# Recognition of an acyl carrier protein by a helical minibinder

The target was an acyl carrier protein from Mycobacteriales, one of a family of small proteins that hold growing fatty acid chains during their synthesis.

Target sequence: MATQEEIIAGLAEIIEEVTGIEPSEVTVDKSFVDDLDIDSLSMVEIAVQTEDKYGVKIPDEDLASLRTVGDAVNYIQKLEAEGVQATNDNE

The starting binder had 69 residues: SDEEKDEIYVEIIFIVFAYLSSDKINEEVLERYRERLEEIAKDARDEQLKRVAKLLLRRVERALEELRQ

Folding the sequences together gives this model.
């Protein structure tokens, strides 16, 4: 399972690829919209790449509620942990 | 206008993204969205729109393959 620091680094790489923002600016206290100026379409692109990297699904309604980088990191950790618990192949 | 067209494409992107995150995925809807995403990848002027359409298209095609197996 990825540590919080590993998730921050991975998310920062994706954000840089999508937006050009330097990874050093991507810290847990930063707001995607207010501090980083990331728009709606870029948020979707970041979400899709994040889902692919971590093997998770981020519903549109949950994406809208993630205001800061820290919110996203905690959310990804939670989803990744739930995926490990749901290793039963019957469903 | 080109701006109006891209605004419609953005709306389609959001709809497809929400659909792929749902539990209601079925083959007929996936095929319709595949066609819409292909149109965006071909016709959109915004390079980011094309990129996102191609990302979602891969996800739709993978989902179709899984349903058919």
């Amino acid at each position: 399972m990825a540590t919080q620091e590993e998730i921050i680094a991975g998310l920062a790489e994706i954000i840089e690829e999508v937006t050009g923002i330097e990874p050093s600016e991507v810290t847990v206290d930063k707001s995607f919209v207010d501090d980083l100026d990331i728009d709606s379409l870029s948020m979707v692109e970041i979400a899709v790449q994040t889902e692919d990297k971590y093997g998770v699904k981020i519903p549109d309604e949950d994406l809208a509620s993630l205001r800061t980088v820290g919110d996203a990191v905690n959310y990804i950790q939670k989803l990744e942990a739930e995926g490990v618990q749901a290793t039963n192949d019957n469903e | 206008s080109d701006e109006e067209k891209d605004e419609i494409y953005v709306e389609i992107i959001f709809i497809v993204f929400a659909y792929l995150s749902s539990d209601k995925i079925n083959e007929e809807v996936l095929e319709r969205y595949r066609e819409r995403l292909e149109e965006i990848a071909k016709d959109a002027r915004d390079e980011q729109l094309k990129r996102v359409a191609k990302l979602l298209l891969r996800r739709v095609e993978r989902a179709l393959e899984e349903l058919r197996q």

The site ran along the target's helix from Ser40 to Asp52, through a loop at Lys57, Ile58 and Pro59, to Asp60 and Leu63. It mixed hydrophobic side chains with acidic ones, and the binder faced it with helices 1 and 3.

All structures and binding effects described here were predicted by computation, and none was measured. Each design was compared with the parent sequence, the best found up to that point. Edited positions always belong to the binder.

## 1. Positions 13 and 20

The first design changed isoleucine 13 to tyrosine and leucine 20 to asparagine. In helix 1, Ile13 had grazed the target's Leu41 and Val44, and Leu20 its Lys57. Computed binding went down sharply. No reliable pose emerged, so the contacts offered no explanation.

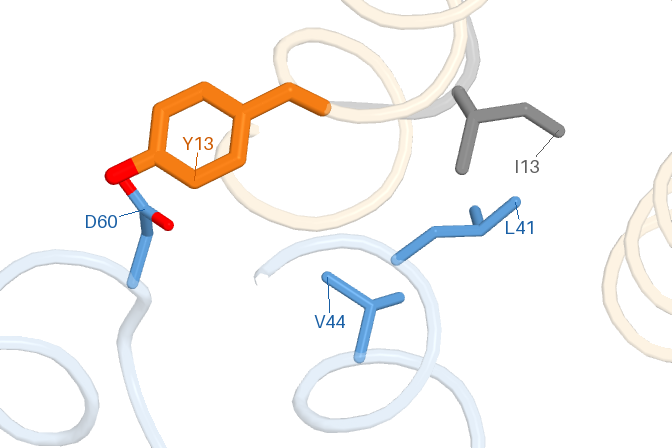
Isoleucine 13 to tyrosine, overlaid on the parent's pose near target Leu41, Val44 and Asp60, with the old side chain gray, the new one orange and target residues blue. Only one of the repeated predictions is pictured each time, with dashes for its possible hydrogen bonds; some don't hold up in repeat predictions, and the text doesn't count them.

## 2. Positions 17 and 25

The edits were phenylalanine 17 to leucine and isoleucine 25 to methionine. Phe17, in helix 1, had lain against the target's Val44, Ala47, Val48, Glu51, Asp60 and Leu63; Ile25, in a loop, had no lasting target contact. Predicted affinity fell. Leu17 reached only Val44, and the binder's Ser21 lost its hydrogen bond to the backbone of target Ile58. Leucine was probably too small to span this patch.

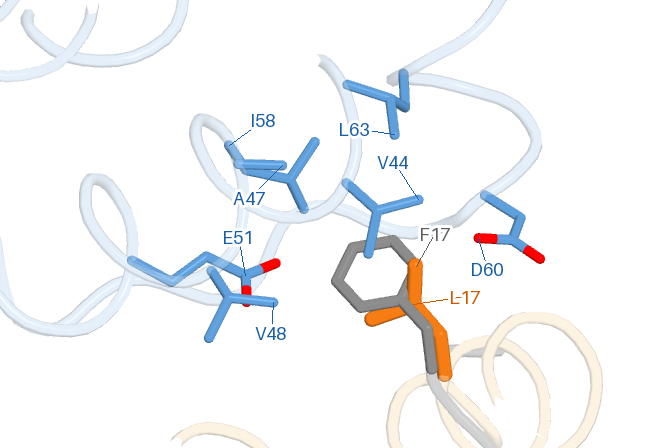
Phenylalanine 17 to leucine, with target Val44, Ala47, Val48 and Leu63.

## 3. Positions 48 and 52

In helix 3, the design changed glutamine 48 to tyrosine and valine 52 to methionine. Both had rested on the target's Leu41; Gln48 also hydrogen-bonded to its Ser42 and Glu45, and Val52 touched that glutamate. A steep fall in predicted affinity followed. The complex could not be modelled with confidence, leaving crowding by two larger side chains as only a guess.

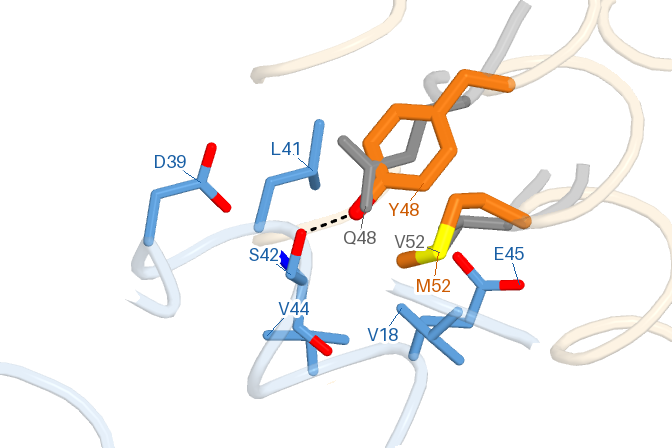
Glutamine 48 to tyrosine and valine 52 to methionine, with target Leu41, Ser42 and Glu45.

## 4. Positions 21 and 52

This design combined serine 21 to asparagine with valine 52 to asparagine. Ser21 had bonded to the target's Ile58 backbone, and Val52 had covered its Leu41 and Glu45. Computed binding went far down. Asn21 bonded to target Glu51 instead, and Asn52 to Glu45 and the helix backbone, while the binder's Gln48 lost its bond to Glu45. The new hydrogen bonds may not have repaid the cost of burying an amide beside a leucine.

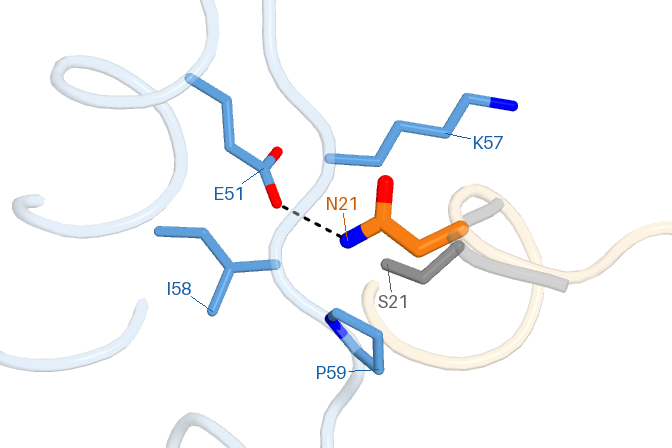
Serine 21 to asparagine, with target Glu51 and Ile58.

## 5. Positions 17 and 59

Next came phenylalanine 17 to tyrosine and arginine 59 to asparagine. Phe17 had occupied the patch around the target's Val44 and Val48, and Arg59, in helix 3, had formed a salt bridge with its Glu51. Predicted affinity rose, and this design became the parent sequence. Tyr17 kept the hydrophobic contacts and added hydrogen bonds to Glu51 and the Ile58 backbone. Since Asn59 only skimmed the target, the added hydroxyl was the likelier source of the gain.

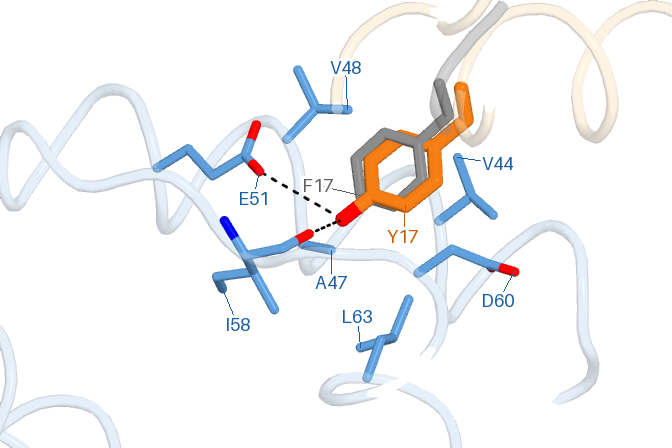
Phenylalanine 17 to tyrosine, with target Val44, Val48, Glu51 and Ile58.

## 6. Positions 15, 21 and 59

The edits were isoleucine 15 to glutamate, serine 21 to histidine and asparagine 59 to arginine. Ile15 had made no stable target contact, Ser21 now leaned on target Pro59, and Asn59 brushed target Val48, Glu51 and Asp52. Computed binding went up, and all three edits were carried forward.

His21 lay along the target's Lys57, Ile58 and Pro59, bonding to Glu51 and the Ile58 backbone. Arg59 formed salt bridges with Glu51 and Asp52 and bonded to the Val48 backbone, while Glu15 stayed clear of the target. Both the polar ring and the positive charge plausibly suited this acidic region, though their shares could not be separated.

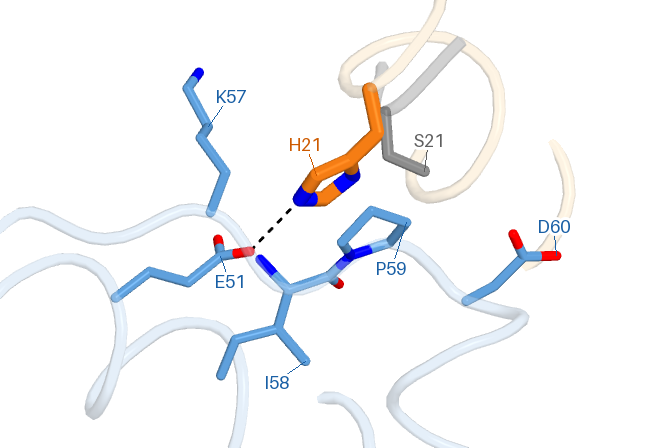
Serine 21 to histidine, with target Glu51, Lys57, Ile58 and Pro59.

## 7. Positions 17 and 48

This design changed tyrosine 17 to phenylalanine and glutamine 48 to lysine. Tyr17 had bonded to the target's Glu51 and Ile58 backbone, and Gln48 to its Ser42 and Glu45. The result was a fall in predicted affinity. Phe17 made neither hydrogen bond, and Lys48 exchanged the Glu45 bond for a salt bridge with target Asp39, apparently too little compensation.

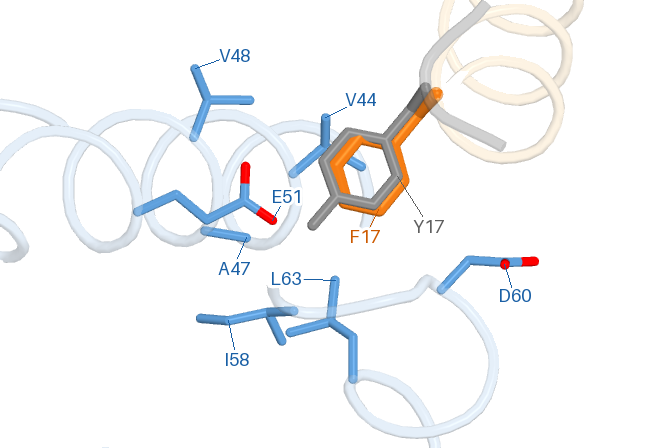
Tyrosine 17 to phenylalanine, with target Val44, Glu51 and Ile58.

## 8. Positions 10 and 59

The edits were valine 10 to glutamate and arginine 59 to methionine. Val10 had no persistent target contact, whereas Arg59 paired with target Glu51 and Asp52. Computed binding stayed about level, and the parent sequence was retained. Glu10 grazed the target's Leu41, and Met59 settled on its Val48. Either the salt bridges contributed little, or the new contacts offset their loss.

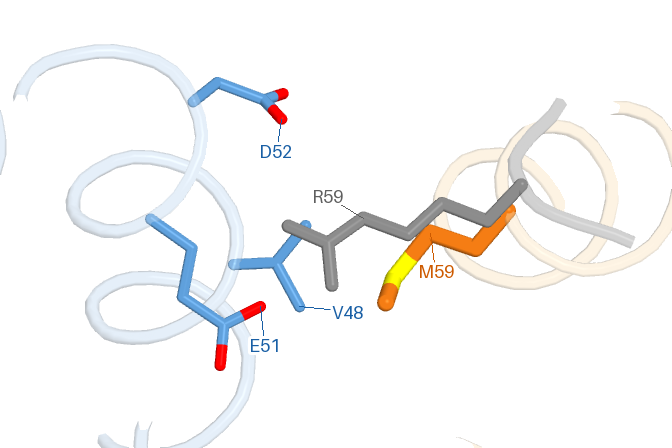
Arginine 59 to methionine, with target Val48, Glu51 and Asp52.

## 9. Positions 13 and 49

Here the edits were isoleucine 13 to phenylalanine and leucine 49 to alanine. Ile13 had lightly touched the target's Leu41 and Val44, and Leu49, in helix 3, had pressed on Leu41. Predicted affinity hardly moved, and neither edit was kept. Ala49 nearly lost Leu41, but the binder's Phe13 and Val10 now met it, suggesting that cover of this leucine could come from either helix.

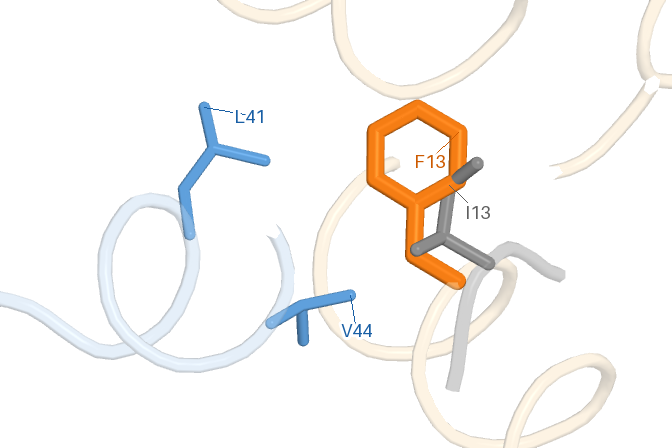
Isoleucine 13 to phenylalanine, with target Leu41 and Val44.

## 10. Positions 21 and 59

The design paired histidine 21 to glutamine with arginine 59 to methionine. His21 had lined the target's loop, and Arg59 had bridged its Glu51 and Asp52. Computed binding went down. Gln21 preserved the hydrogen bonds but lost target Lys57, and Met59 touched only Val48. Because Met59 had been tolerated in design 8, loss of the histidine ring was the likelier cause.

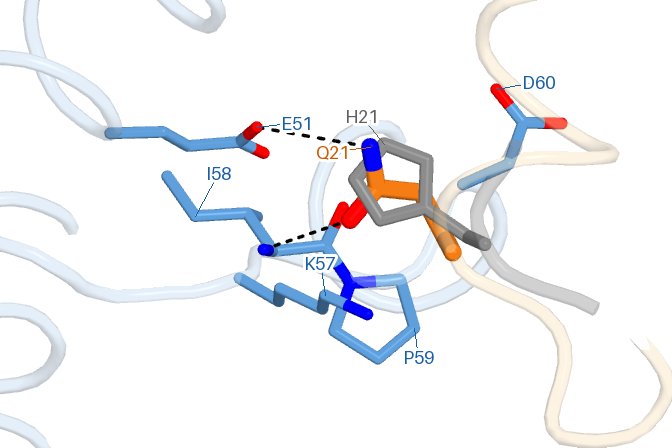
Histidine 21 to glutamine, with target Glu51, Lys57, Ile58 and Pro59.

## 11. Positions 14, 49 and 59

The edits were phenylalanine 14 to methionine, leucine 49 to phenylalanine and arginine 59 to phenylalanine. Phe14 had contacted the target's Ser40, Leu41 and Val44, Leu49 its Leu41, and Arg59 its Glu51 and Asp52. Predicted affinity fell. Met14 lost Leu41, which Phe49 still touched. Phe59 lay against both carboxylates without balancing their charge, a possible penalty, although the binder's Arg62 took up a salt bridge with Asp52.

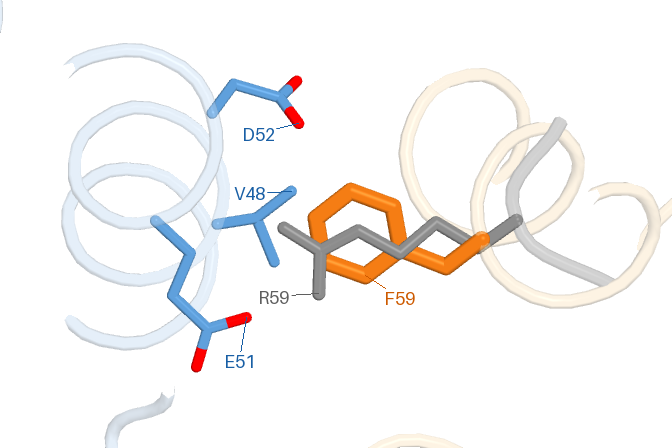
Arginine 59 to phenylalanine, with target Val48, Glu51 and Asp52.

## 12. Positions 17 and 48

This design joined tyrosine 17 to phenylalanine with glutamine 48 to isoleucine. Tyr17 had bonded to target Glu51 and Ile58, and Gln48 to target Ser42 and Glu45. Down went computed binding. Phe17 still met the target's valines and Ile48 its Leu41, but neither could hydrogen-bond through its side chain. Hydrophobic contact alone seemed insufficient for this pair.

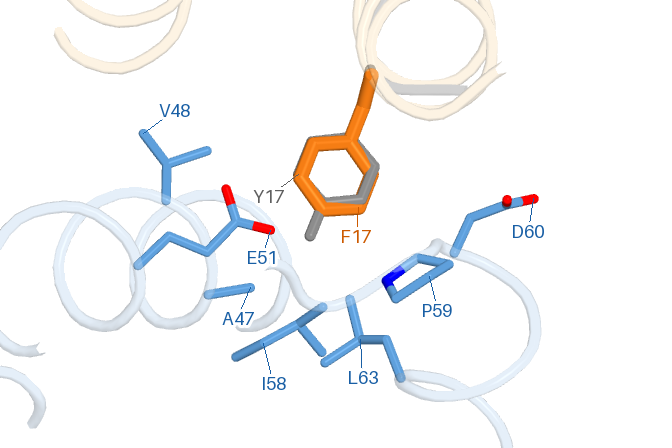
Tyrosine 17 to phenylalanine, with target Val48, Glu51, Ile58 and Asp60.

## 13. Positions 17, 18 and 21

Helix 1 received tyrosine 17 to histidine, alanine 18 to glutamate and histidine 21 to asparagine. Tyr17 had filled the hydrophobic patch, Ala18 had brushed target Asp60, and His21 had followed the target's loop. Predicted affinity fell. His17 bonded to target Glu51 and Asp60 but lost Ala47, Val48 and Leu63. Asn21 kept its bonds with less packing, and Glu18 brought a negative charge close to Asp60. Reduced burial and repulsion could both have contributed.

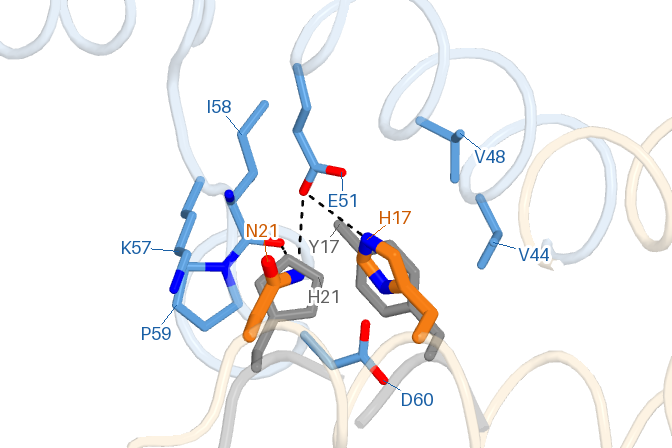
Tyrosine 17 to histidine and histidine 21 to asparagine, with target Val48, Glu51, Ile58 and Asp60.

## 14. Positions 14 and 55

The edits were phenylalanine 14 to leucine and leucine 55 to methionine. Phe14 had sat on the target's Ser40, Leu41 and Val44, and Leu55, in helix 3, on its Val48. Computed binding went up, giving a new parent sequence. Leu14 retained only Ser40, while Met55 reached target Glu45 as well as Val48. The longer, flexible methionine may have fitted the helix surface better, but neither edit was tested alone.

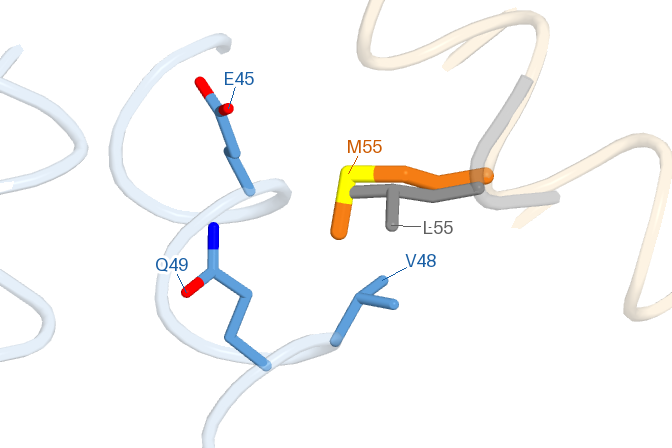
Leucine 55 to methionine, with target Glu45, Val48 and Gln49.

## 15. Positions 14, 17 and 52

The design changed leucine 14 to isoleucine, tyrosine 17 to histidine and valine 52 to threonine. Leu14 had touched target Ser40, Tyr17 the patch around target Val44, and Val52 target Leu41 and Glu45. Predicted affinity fell steeply. His17 kept only Val44 and made no hydrogen bonds, probably the main damage. Ile14 made only glancing contact, and although Thr52 preserved the valine's contacts, the binder's Met55 lost Glu45.

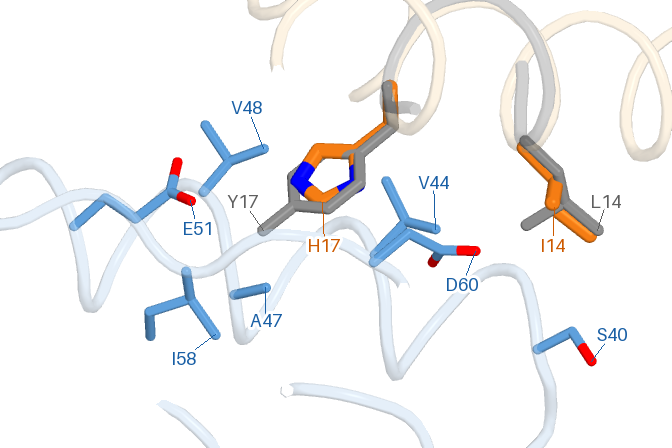
Tyrosine 17 to histidine and leucine 14 to isoleucine, with target Ser40, Val44, Val48 and Glu51.

## 16. Positions 21 and 48

The edits were histidine 21 to asparagine and glutamine 48 to asparagine. His21 had covered the target's loop, and Gln48 had engaged its Leu41, Ser42 and Glu45. Computed binding went down heavily. Asn21 kept its hydrogen bonds but no longer packed along the loop, and Asn48 merely brushed Leu41. Both replacements were polar, so the missing property was probably reach.

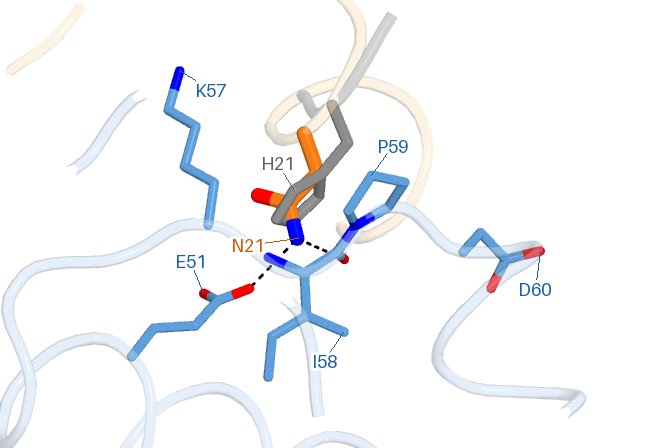
Histidine 21 to asparagine, with target Glu51, Lys57, Ile58 and Pro59.

## 17. Positions 17 and 48

This design coupled tyrosine 17 to phenylalanine with glutamine 48 to tyrosine. Tyr17 had hydrogen-bonded to target Glu51 and Ile58, and Gln48 to target Ser42 and Glu45. There was a large fall in predicted affinity. Phe17 lacked the tyrosine's bonds, and Tyr48 bonded to Ser42 but not Glu45. The binder's His21 also lost its packing on target Ile58 and Pro59, suggesting that the whole binder had shifted.

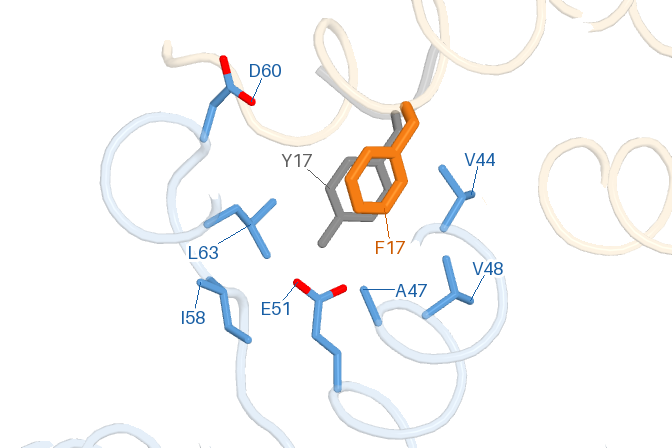
Tyrosine 17 to phenylalanine, with target Val44, Glu51, Ile58 and Leu63.

## 18. Positions 32 and 48

The edits were arginine 32 to glycine and glutamine 48 to lysine. Arg32, in helix 2, had no regular target contact, while Gln48 linked target Ser42 and Glu45. Computed binding went down. Lys48 held Leu41 and Ser42 but missed Glu45 despite its opposite charge. That loss may have mattered, as may the tendency of glycine to destabilize a helix.

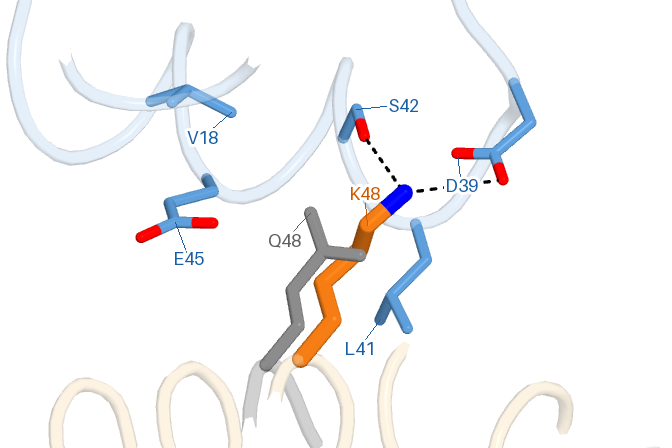
Glutamine 48 to lysine, with target Asp39, Leu41, Ser42 and Glu45.

## 19. Positions 21 and 55

The design changed histidine 21 to phenylalanine and methionine 55 to histidine. His21 had both lined the target's loop and bonded to its Glu51 and Ile58; Met55 had spanned its Glu45 and Val48. Predicted affinity fell markedly. Phe21 preserved the packing without the hydrogen bonds, and His55 touched only Val48. A ring alone seemed inadequate at position 21, though His55 may have shared the blame.

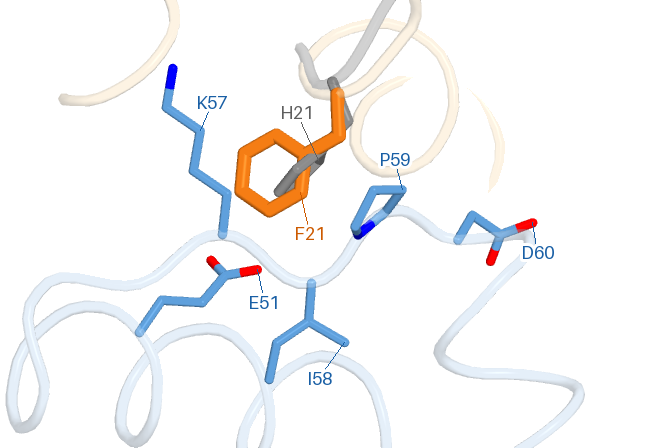
Histidine 21 to phenylalanine, with target Glu51, Lys57, Ile58 and Pro59.

## What the predictions favored

The best was design 14, with a confidently modelled interface and predicted affinity far above the start. It differed from the starting binder at Leu14, Glu15, Tyr17, His21 and Met55.

Final sequence: SDEEKDEIYVEIILEVYAYLHSDKINEEVLERYRERLEEIAKDARDEQLKRVAKMLLRRVERALEELRQ

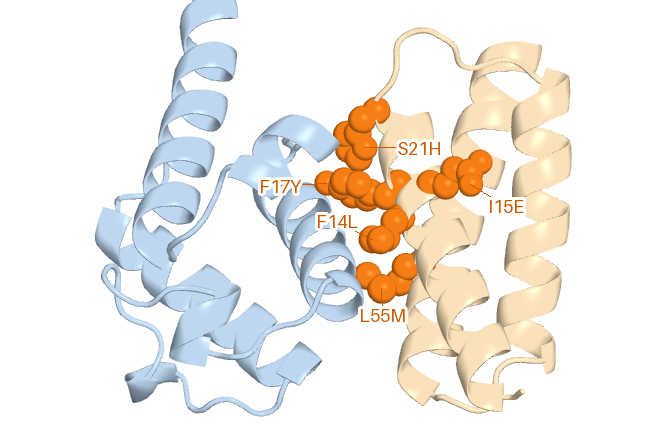
The final complex, with the target pale blue, the binder pale orange and the side chains that differ from the start as orange spheres.

The predictions favored side chains that packed and hydrogen-bonded at once. In binder helix 1, Tyr17 covered the target's Val44, Ala47, Val48 and Leu63, His21 lined its loop, and both bonded to its Glu51 and Ile58 backbone. In helix 3, Gln48 had the length to touch target Leu41 while bonding to Ser42 and Glu45.

Around these, the preferred binder residues were hydrophobic: Val52 and Met55 along the target's helix, Leu14 at its Ser40, and some cover for its Leu41 from positions 10, 13 and 49. Arg59 complemented target Glu51 and Asp52 but appeared replaceable by methionine.

Although edits were always tested in combination, the predictions argued against smaller or purely hydrophobic replacements for the binder's Tyr17, His21 and Gln48, tyrosine at 48, polar residues at 52, and a negative charge beside the target's Asp60.